Editing a minibinder against a bacterial thioesterase domain

The target was a bacterial protein containing a thioesterase domain, and its sequence here may cover only one domain. The site consisted mainly of a beta strand and a neighbouring helix.

Target sequence: MFRVAYPLRFAHCDPAGIAFYPRCLELCDAAVEDWTPAVLGDDRRAMHMGRGLGLPTVSLASTFTAPSRLGDLLDFTVKLTRVGRSSIDLEVDVTCNGTPRFSVHLTQVLIELAGGTSLPWPAEYRQRLEMECQ

Starting binder, 86 residues: SVELTEDNPEFKEAKKEVEKIHDKYKQENGIPATFIIKLPDRLILIHKVYFKDDKGELMLITAELDLYADENGNPKPEISETIEKV

Here is the predicted structure of the unmutated complex.
């Protein structure tokens, strides 16, 4: 459903011009952050600075099936697959010109920053998440 | 080629060692995080635990377990750890 594209730059690659996996996961995080306002209406800054809420990743599993190279335009497709009481599960599929490069399954948990404890979704967020969930 | 999966016996033993290292730092108020990255030639587990040191400073211990095939094609687990101030 949600899609965003980022080019691979020198900063993302090893000296051979091949994408380095920690930088690929940073781009995945950026795609999830960009997905946030499209679904929740608030971006991560508004959640953090305005509501005292964080949404950290607590579980991540990724599989890299083909290398990506300097200058590739990577297409990130973000799908919400489960809405828990205090959590969401996301799948991110990454392609270049329609060809699969890697995938990420992740879980994020809503927390109250002041106490560091998990919280149930506020009703307005949960309603939006349930409408989006596939 | 060697099957580098979570079912590998040497991976399982090394994972227990990672868990033992982190049990010593585990505290009630942290949210631990676990990352699994499957690459064509290696399987990586990253385990993160927050703790407070003797002076009350918030610290993070990160353990990385890499499973790869050595020069003889045998699975070889390697563990590394870092401790840093948050």
């Amino acid at each position: 459903m949600f899609r965003v594209a980022y080019p691979l730059r020198f900063a993302h690659c090893d000296p051979a011009g091949i994408a380095f996996y920690p930088r690929c996961l940073e781009l995945c995080d950026a795609a999830v952050e960009d997905w946030t306002p499209a679904v929740l209406g608030d971006d991560r800054r508004a959640m953090h600075m305005g509501r005292g809420l964080g949404l950290p990743t607590v579980s991540l599993a990724s599989t890299f099936t083909a290398p990506s190279r300097l200058g590739d335009l990577l297409d990130f497709t973000v799908k919400l697959t489960r809405v828990g009481r205090s959590s969401i599960d996301l799948e991110v599929d990454v392609t270049c010109n329609g060809t699969p490069r890697f995938s990420v399954h992740l879980t994020q948990v809503l927390i109250e920053l002041a106490g560091g404890t998990s919280l149930p979704w506020p009703a307005e967020y949960r309603q939006r998440l349930e409408m989006e969930c596939q | 080629s060697v099957e580098l999966t979570e079912d590998n016996p040497e991976f399982k033993e090394a994972k227990k060692e990672v868990e033992k290292i982190h049990d010593k730092y585990k505290q009630e108020n942290g949210i631990p995080a676990t990352f699994i990255i499957k690459l064509p030639d290696r399987l990586i587990l990253i385990h993160k635990v927050y703790f407070k040191d003797d002076k009350g400073e918030l610290m993070l211990i990160t353990a990385e377990l890499d499973l790869y095939a050595d020069e003889n094609g045998n699975p070889k687990p390697e563990i590394s750890e870092t401790i840093e101030k948050v």

All structures and binding outcomes here were computed, and none was measured.

At the start, the binder's first strand paired with the target's strand through backbone hydrogen bonds: binder Thr34 with target Val58 and Leu60, Ile36 with Leu60 and Ser62, and Lys38 with Ser62 and Phe64. Binder Ile31 and Ala33 rested against target Val58, Phe35 against Leu60, and Lys38 against Thr63. Binder Ile37 and Leu39 met the rings of target Tyr21 and Phe64, and binder Ile44 also leaned on Tyr21. Each step was compared with the working design, the best sequence up to that point.

In step 1, the sequence containing methionine in place of Thr34 and tryptophan in place of Ile37 was predicted to bind far more loosely, and was dropped. No reliable bound arrangement emerged. Thr34 had bonded through its backbone, which methionine could also supply, whereas Ile37 had fitted against target Tyr21 and Phe64. Crowding by tryptophan was plausible, though this step did not separate the edits.

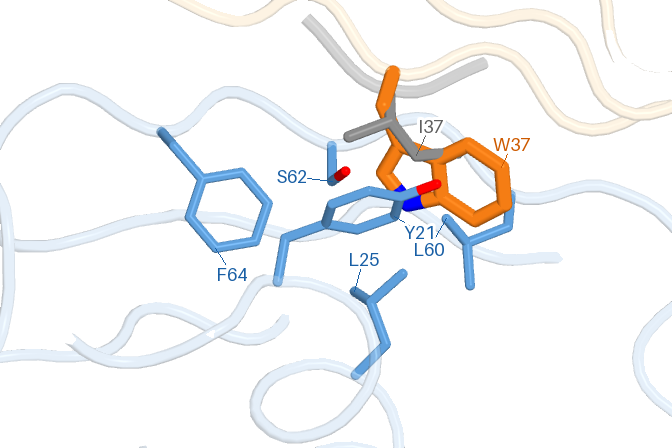
Tryptophan in place of Ile37, laid onto the earlier pose near target Tyr21, Leu25 and Phe64, with the old side chain gray, the new one orange and target residues blue. These views use one predicted model apiece and draw its polar contacts as dashes; the discussion ignores those that don't recur across predictions.

Step 2 put tyrosine in place of Phe35, asparagine in place of Pro40 and valine in place of Glu64, which greatly weakened predicted binding. Phe35 had lain against target Leu60, while Pro40 had grazed target Phe64 and Glu64 target Tyr21. The variant could not be placed with confidence and was discarded. A hydroxyl in nonpolar surroundings may have been costly, but either other edit could have been responsible.

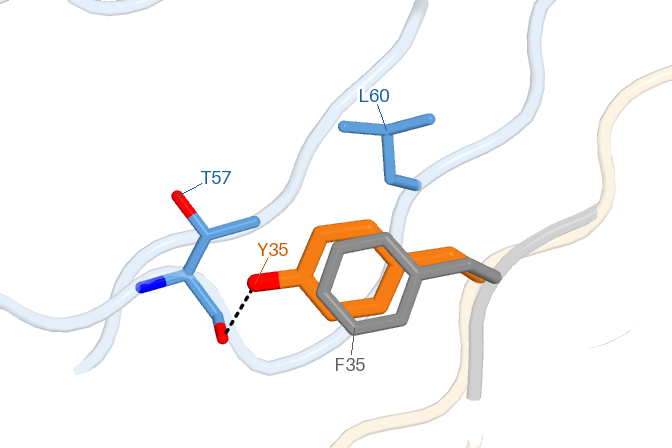
Tyrosine in place of Phe35, beside target Thr57 and Leu60.

For step 3, valine in place of Phe35 and leucine in place of Glu64, the prediction in a word was worse, and by a wide margin. The complex became uncertain, and neither edit stayed. Valine may have been too short to cover target Leu60 as the ring had, although the glutamate near target Tyr21 had again been removed too.

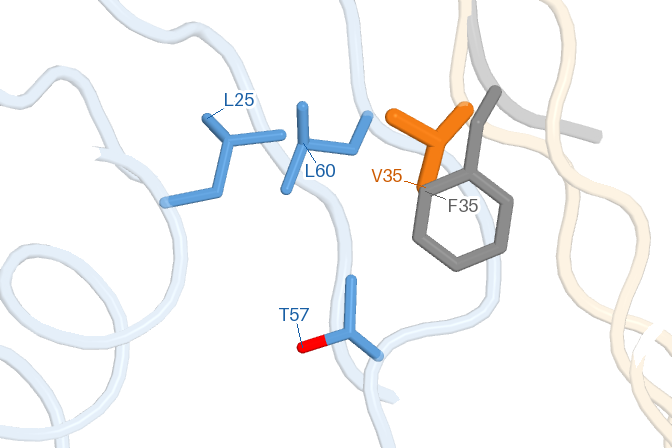
Valine in place of Phe35, with target Leu25, Thr57 and Leu60.

The step 4 variant, with leucine in place of Ile31, valine in place of Ile44 and asparagine in place of Gly73, was expected to be better able to bind, and became the working design. Leu31 kept the contact with target Val58, the shorter Val44 only brushed target Tyr21, and position 73 had no lasting contact before or after. Leucine's different branching may have suited the loop, but the contacts singled out no cause.

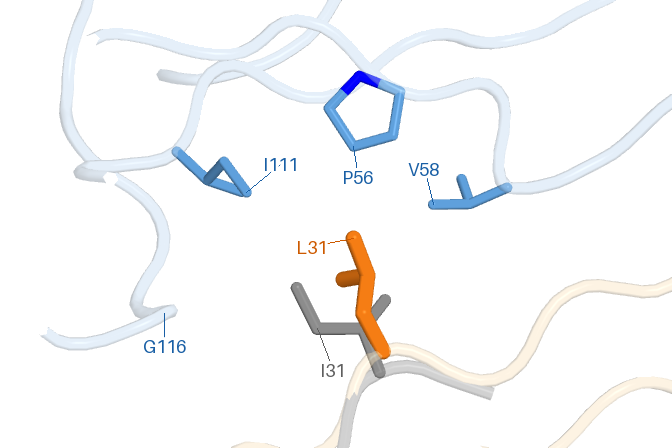
Leucine in place of Ile31, among target Pro56, Val58, Ile111 and Gly116.

Given isoleucine in place of Phe35 and glutamine in place of Arg42 in step 5, predicted binding dropped steeply, and the working design stood. The edits removed the ring on target Leu60 and a positive charge at the fringe of target Tyr21, leaving no trustworthy model of the complex. Suspicion again fell on the loss of Phe35, without isolating it.

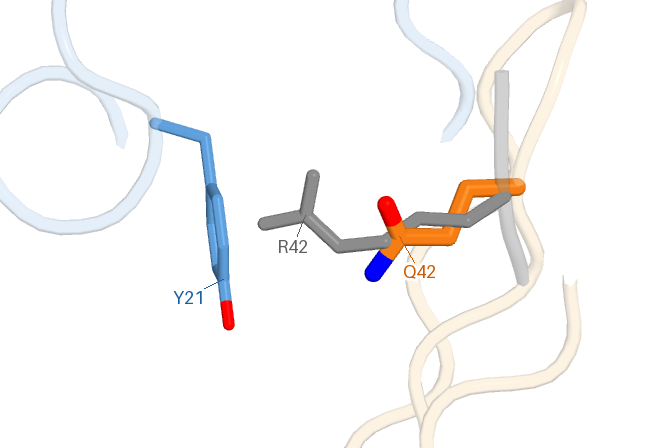
Glutamine in place of Arg42, laid onto the earlier pose beside target Tyr21.

In step 6, the sequence containing leucine in place of Ile36 and valine in place of Asp66 was computed to bind more tightly, and both edits were kept. Leu36 made the same backbone bonds to target Leu60 and Ser62, and neither residue at 66 steadily touched the target. Valine suits beta strands better than aspartate does, so a steadier binder sheet was one possible explanation.

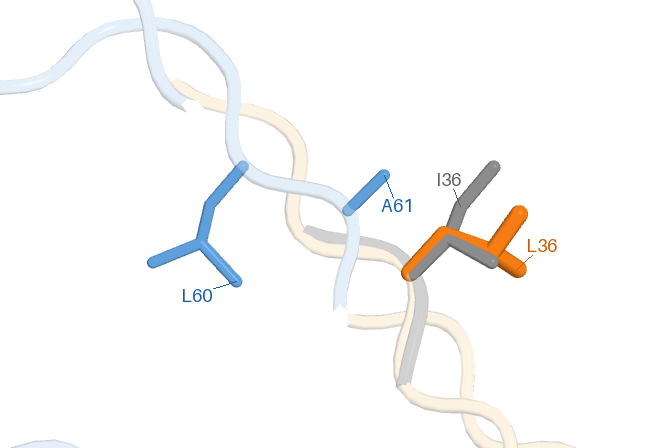
Leucine in place of Ile36, next to target Leu60 and Ala61.

Step 7 introduced asparagine in place of Phe35, valine in place of Ile37 and methionine in place of Leu39, which severely weakened modelled binding. In the working design, Phe35 had touched target Thr57 and Leu60, Ile37 had met Tyr21, Leu25 and Phe64, and Leu39 had shared those two rings. Making this row more polar, smaller and more flexible probably spoiled its fit. The variant found no convincing placement and was set aside.

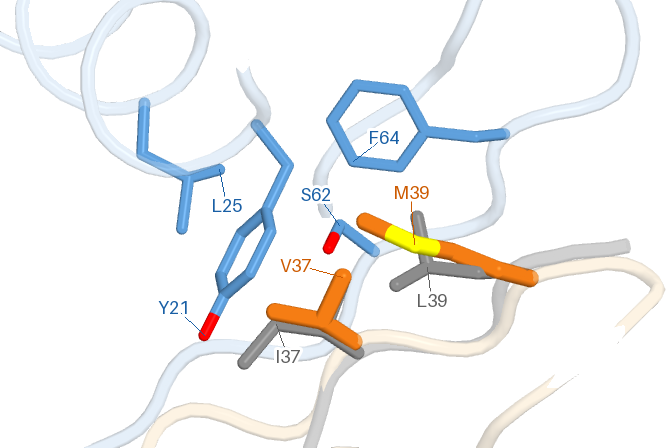
Valine in place of Ile37 and methionine in place of Leu39, with target Tyr21, Leu25 and Phe64.

The computed verdict on step 8, tryptophan in place of Ile37 alone, was far worse, so isoleucine stayed. Its packing against target Tyr21, Leu25 and Phe64 gave way to an unresolved complex, most likely because the double ring was too bulky for that space. This edit was thus enough to account for step 1, leaving the effect of methionine at 34 unknown.

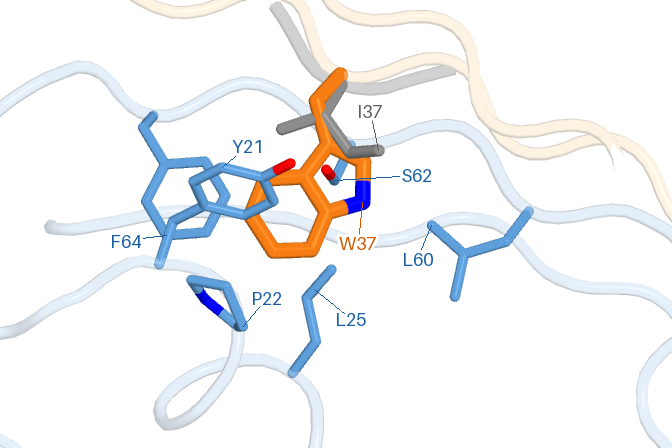
Tryptophan in place of Ile37, laid onto the earlier pose among target Tyr21, Pro22, Leu25 and Phe64.

Step 9, with tryptophan in place of Lys38, arginine in place of Leu39 and tyrosine in place of Arg42, was predicted to leave the binder much less able to bind, and was rejected. Lys38 had paired with the target strand and lain over Thr63, Leu39 had covered target Tyr21 and Phe64, and Arg42 had skimmed Tyr21. With no dependable new contacts to inspect, added bulk at 38 and charge at 39 were both plausible causes.

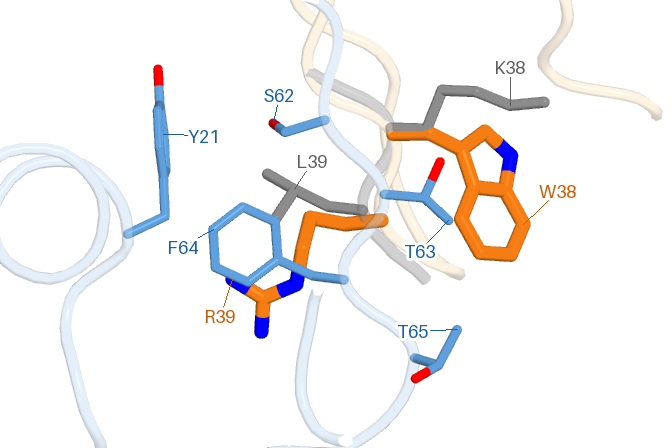
Tryptophan in place of Lys38 and arginine in place of Leu39, laid onto the earlier pose near target Tyr21, Thr63 and Phe64.

With isoleucine in place of Ala33, alanine in place of Leu39 and lysine in place of Pro40 in step 10, expected binding fell sharply, and nothing was carried forward. Ala33 had sat against target Val58, and both Leu39 and Pro40 against target Phe64, but the variant's position was unclear. Crowding at 33, lost nonpolar surface at 39 or a looser loop at 40 could each have contributed.

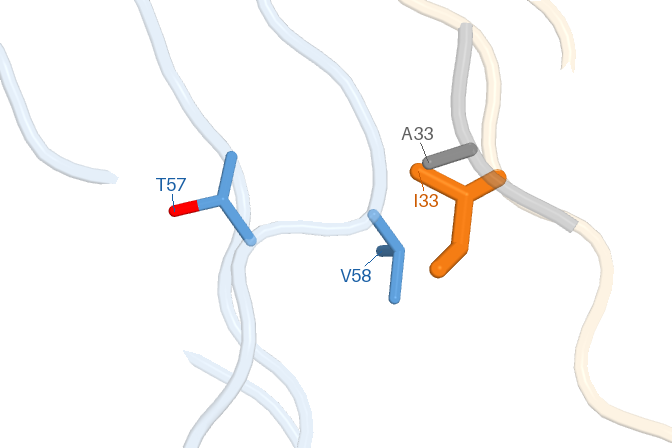
Isoleucine in place of Ala33, beside target Thr57 and Val58.

In step 11, the sequence containing valine in place of Ile61 was modelled as binding more tightly, and became the working design. This position in the binder's third strand had no stable target contact with either residue. Elsewhere, Phe35 lost its contact with target Thr57, and Ile37 its contact with target Leu25. The contacts did not explain the gain.

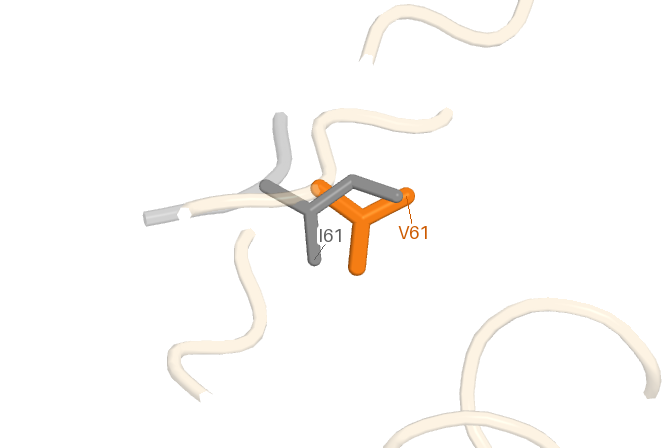
Valine in place of Ile61, with no target residue near enough to draw.

Step 12 put arginine in place of Pro32 and left predicted binding about as it was, so proline was retained. Both residues only grazed target Val58 from the binder's loop, which may explain why such different chemistry was tolerated. Neighbouring Leu31 lost a contact with target Ile111 at no evident net cost.

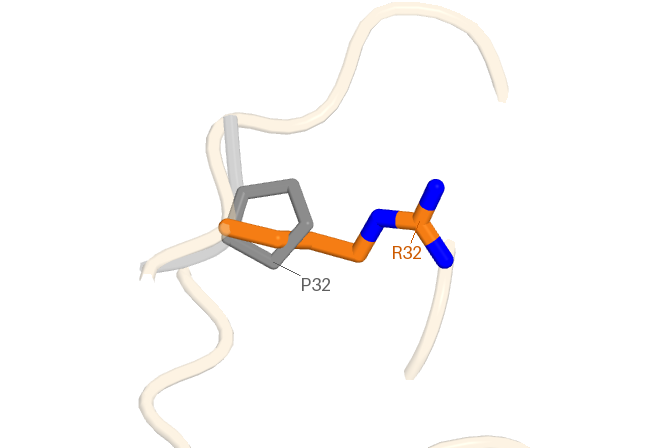
Arginine in place of Pro32, with no target residue within drawing range.

Summed up in a word, the prediction for step 13, threonine in place of Leu36, was neutral, and leucine stayed. The backbone bonds to target Leu60 and Ser62 survived, packing against target Ala61 disappeared, and binder Asn29 gained a hydrogen bond to the backbone of target Gly115. Either those changes offset each other, or position 36 contributed mostly through its backbone.

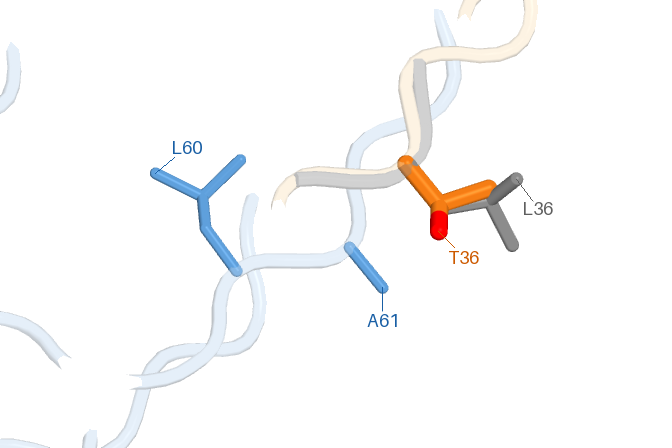
Threonine in place of Leu36, next to target Leu60 and Ala61.

The step 14 variant, glutamate in place of Leu31, was expected to be less able to bind, and was not kept. Leucine had rested on target Ile111, whereas glutamate held no consistent contact. A carboxylate is costly to remove from water, so it probably gained little from approaching this nonpolar patch.

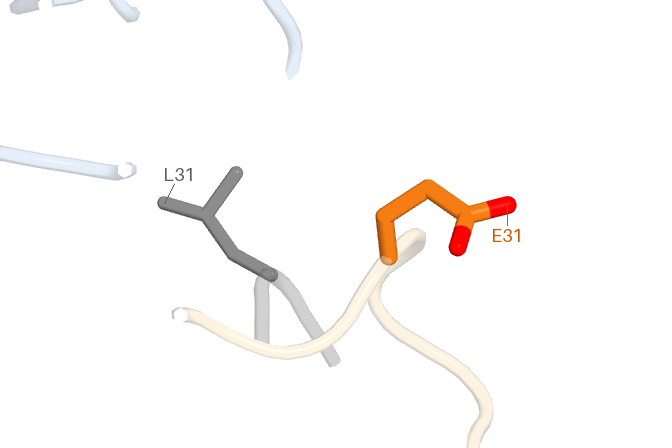
Glutamate in place of Leu31, with the old binder laid onto the new pose and no target residue close enough to draw.

Given alanine in place of Glu64 in step 15, computed binding dropped heavily, and glutamate remained. Binder Glu64 had only lightly touched target Tyr21, and alanine made no steady contact. So faint a contact did not explain so large a loss, and a role in charge balance or binder structure could only be guessed. The result also meant that steps 2 and 3 could not safely be blamed on position 35.

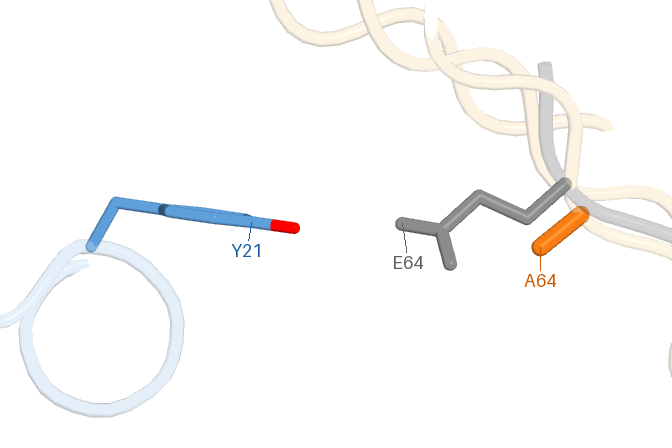
Alanine in place of binder Glu64, near target Tyr21.

Step 16 brought serine in place of Ala33, tyrosine in place of Thr34 and isoleucine in place of Val44, which greatly weakened predicted binding and were discarded. Ser33 still met target Val58, Tyr34 kept the backbone bonds to Val58 and Leu60, and Ile44 restored fuller packing against target Tyr21. The contacts therefore offered no clear reason, although a hydroxyl against valine or a large ring at 34 might have been unfavorable.

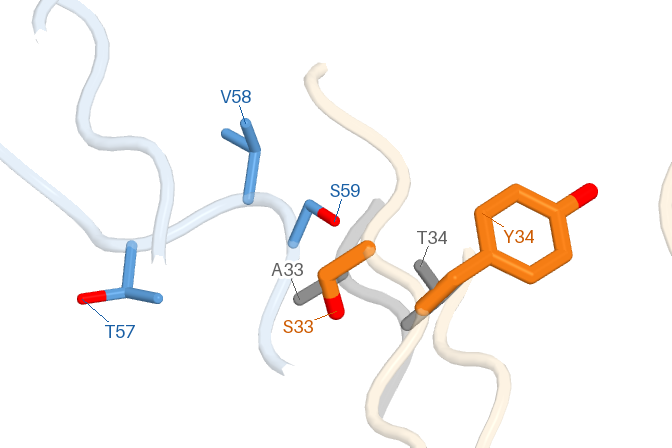
Tyrosine in place of Thr34 and serine in place of Ala33, along target Thr57, Val58 and Ser59.

In step 17, the sequence containing serine in place of Thr5, glycine in place of Asn29 and lysine in place of His47 was predicted to bind more tightly, and was adopted. Positions 5 and 47 lacked steady target contacts before and after. Asn29 had brushed target Gly115, Gly116 and Thr117, and Gly29 brushed just the two glycines, while Leu31 gained packing against target Val109. Glycine's flexibility may have let the loop settle, though its share was not isolated.

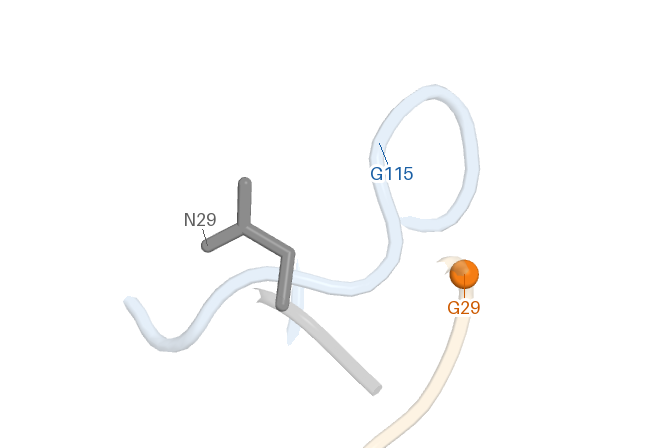
Glycine in place of Asn29 near target Gly115, with the old binder laid onto the new pose.

That design was the best overall, with a confidently modelled interface and far better predicted binding than the start. It carried the new residues Ser5, Gly29, Leu31, Leu36, Val44, Lys47, Val61, Val66 and Asn73.

Final sequence: SVELSEDNPEFKEAKKEVEKIHDKYKQEGGLPATFLIKLPDRLVLIKKVYFKDDKGELMLVTAELVLYADENNNPKPEISETIEKV

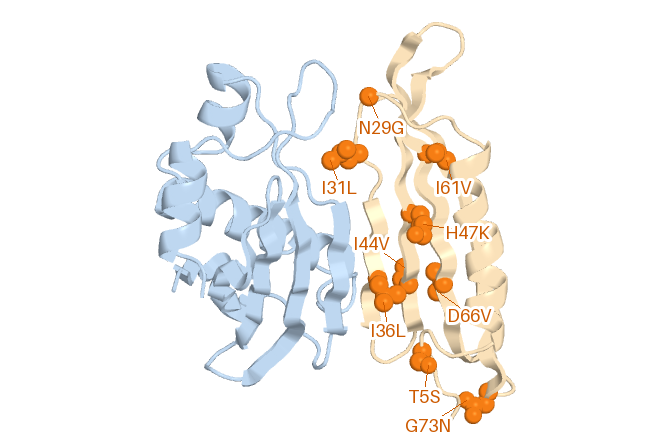
The whole final complex, with the target pale blue, the binder pale orange and side chains that differ from the start as orange spheres.

For this target, the predictions favored a binder strand whose positions 34, 36 and 38 paired by backbone with target Val58, Leu60, Ser62 and Phe64. Along it they favored closely fitted nonpolar side chains: Leu31 on target Val58, Val109 and Ile111, Ala33 on Val58, Phe35 on Leu60, and Ile37 and Leu39 on Tyr21 and Phe64. The case for Ala33, Phe35 and Leu39 rested on their contacts and on combined edits, since none was changed alone.

The predictions also favored keeping binder Glu64 and using valine at 61, for reasons the contacts did not reveal, and they tolerated arginine at 32 and threonine at 36. The clearest things to avoid were tryptophan at 37, alanine at 64 and, less severely, glutamate at 31.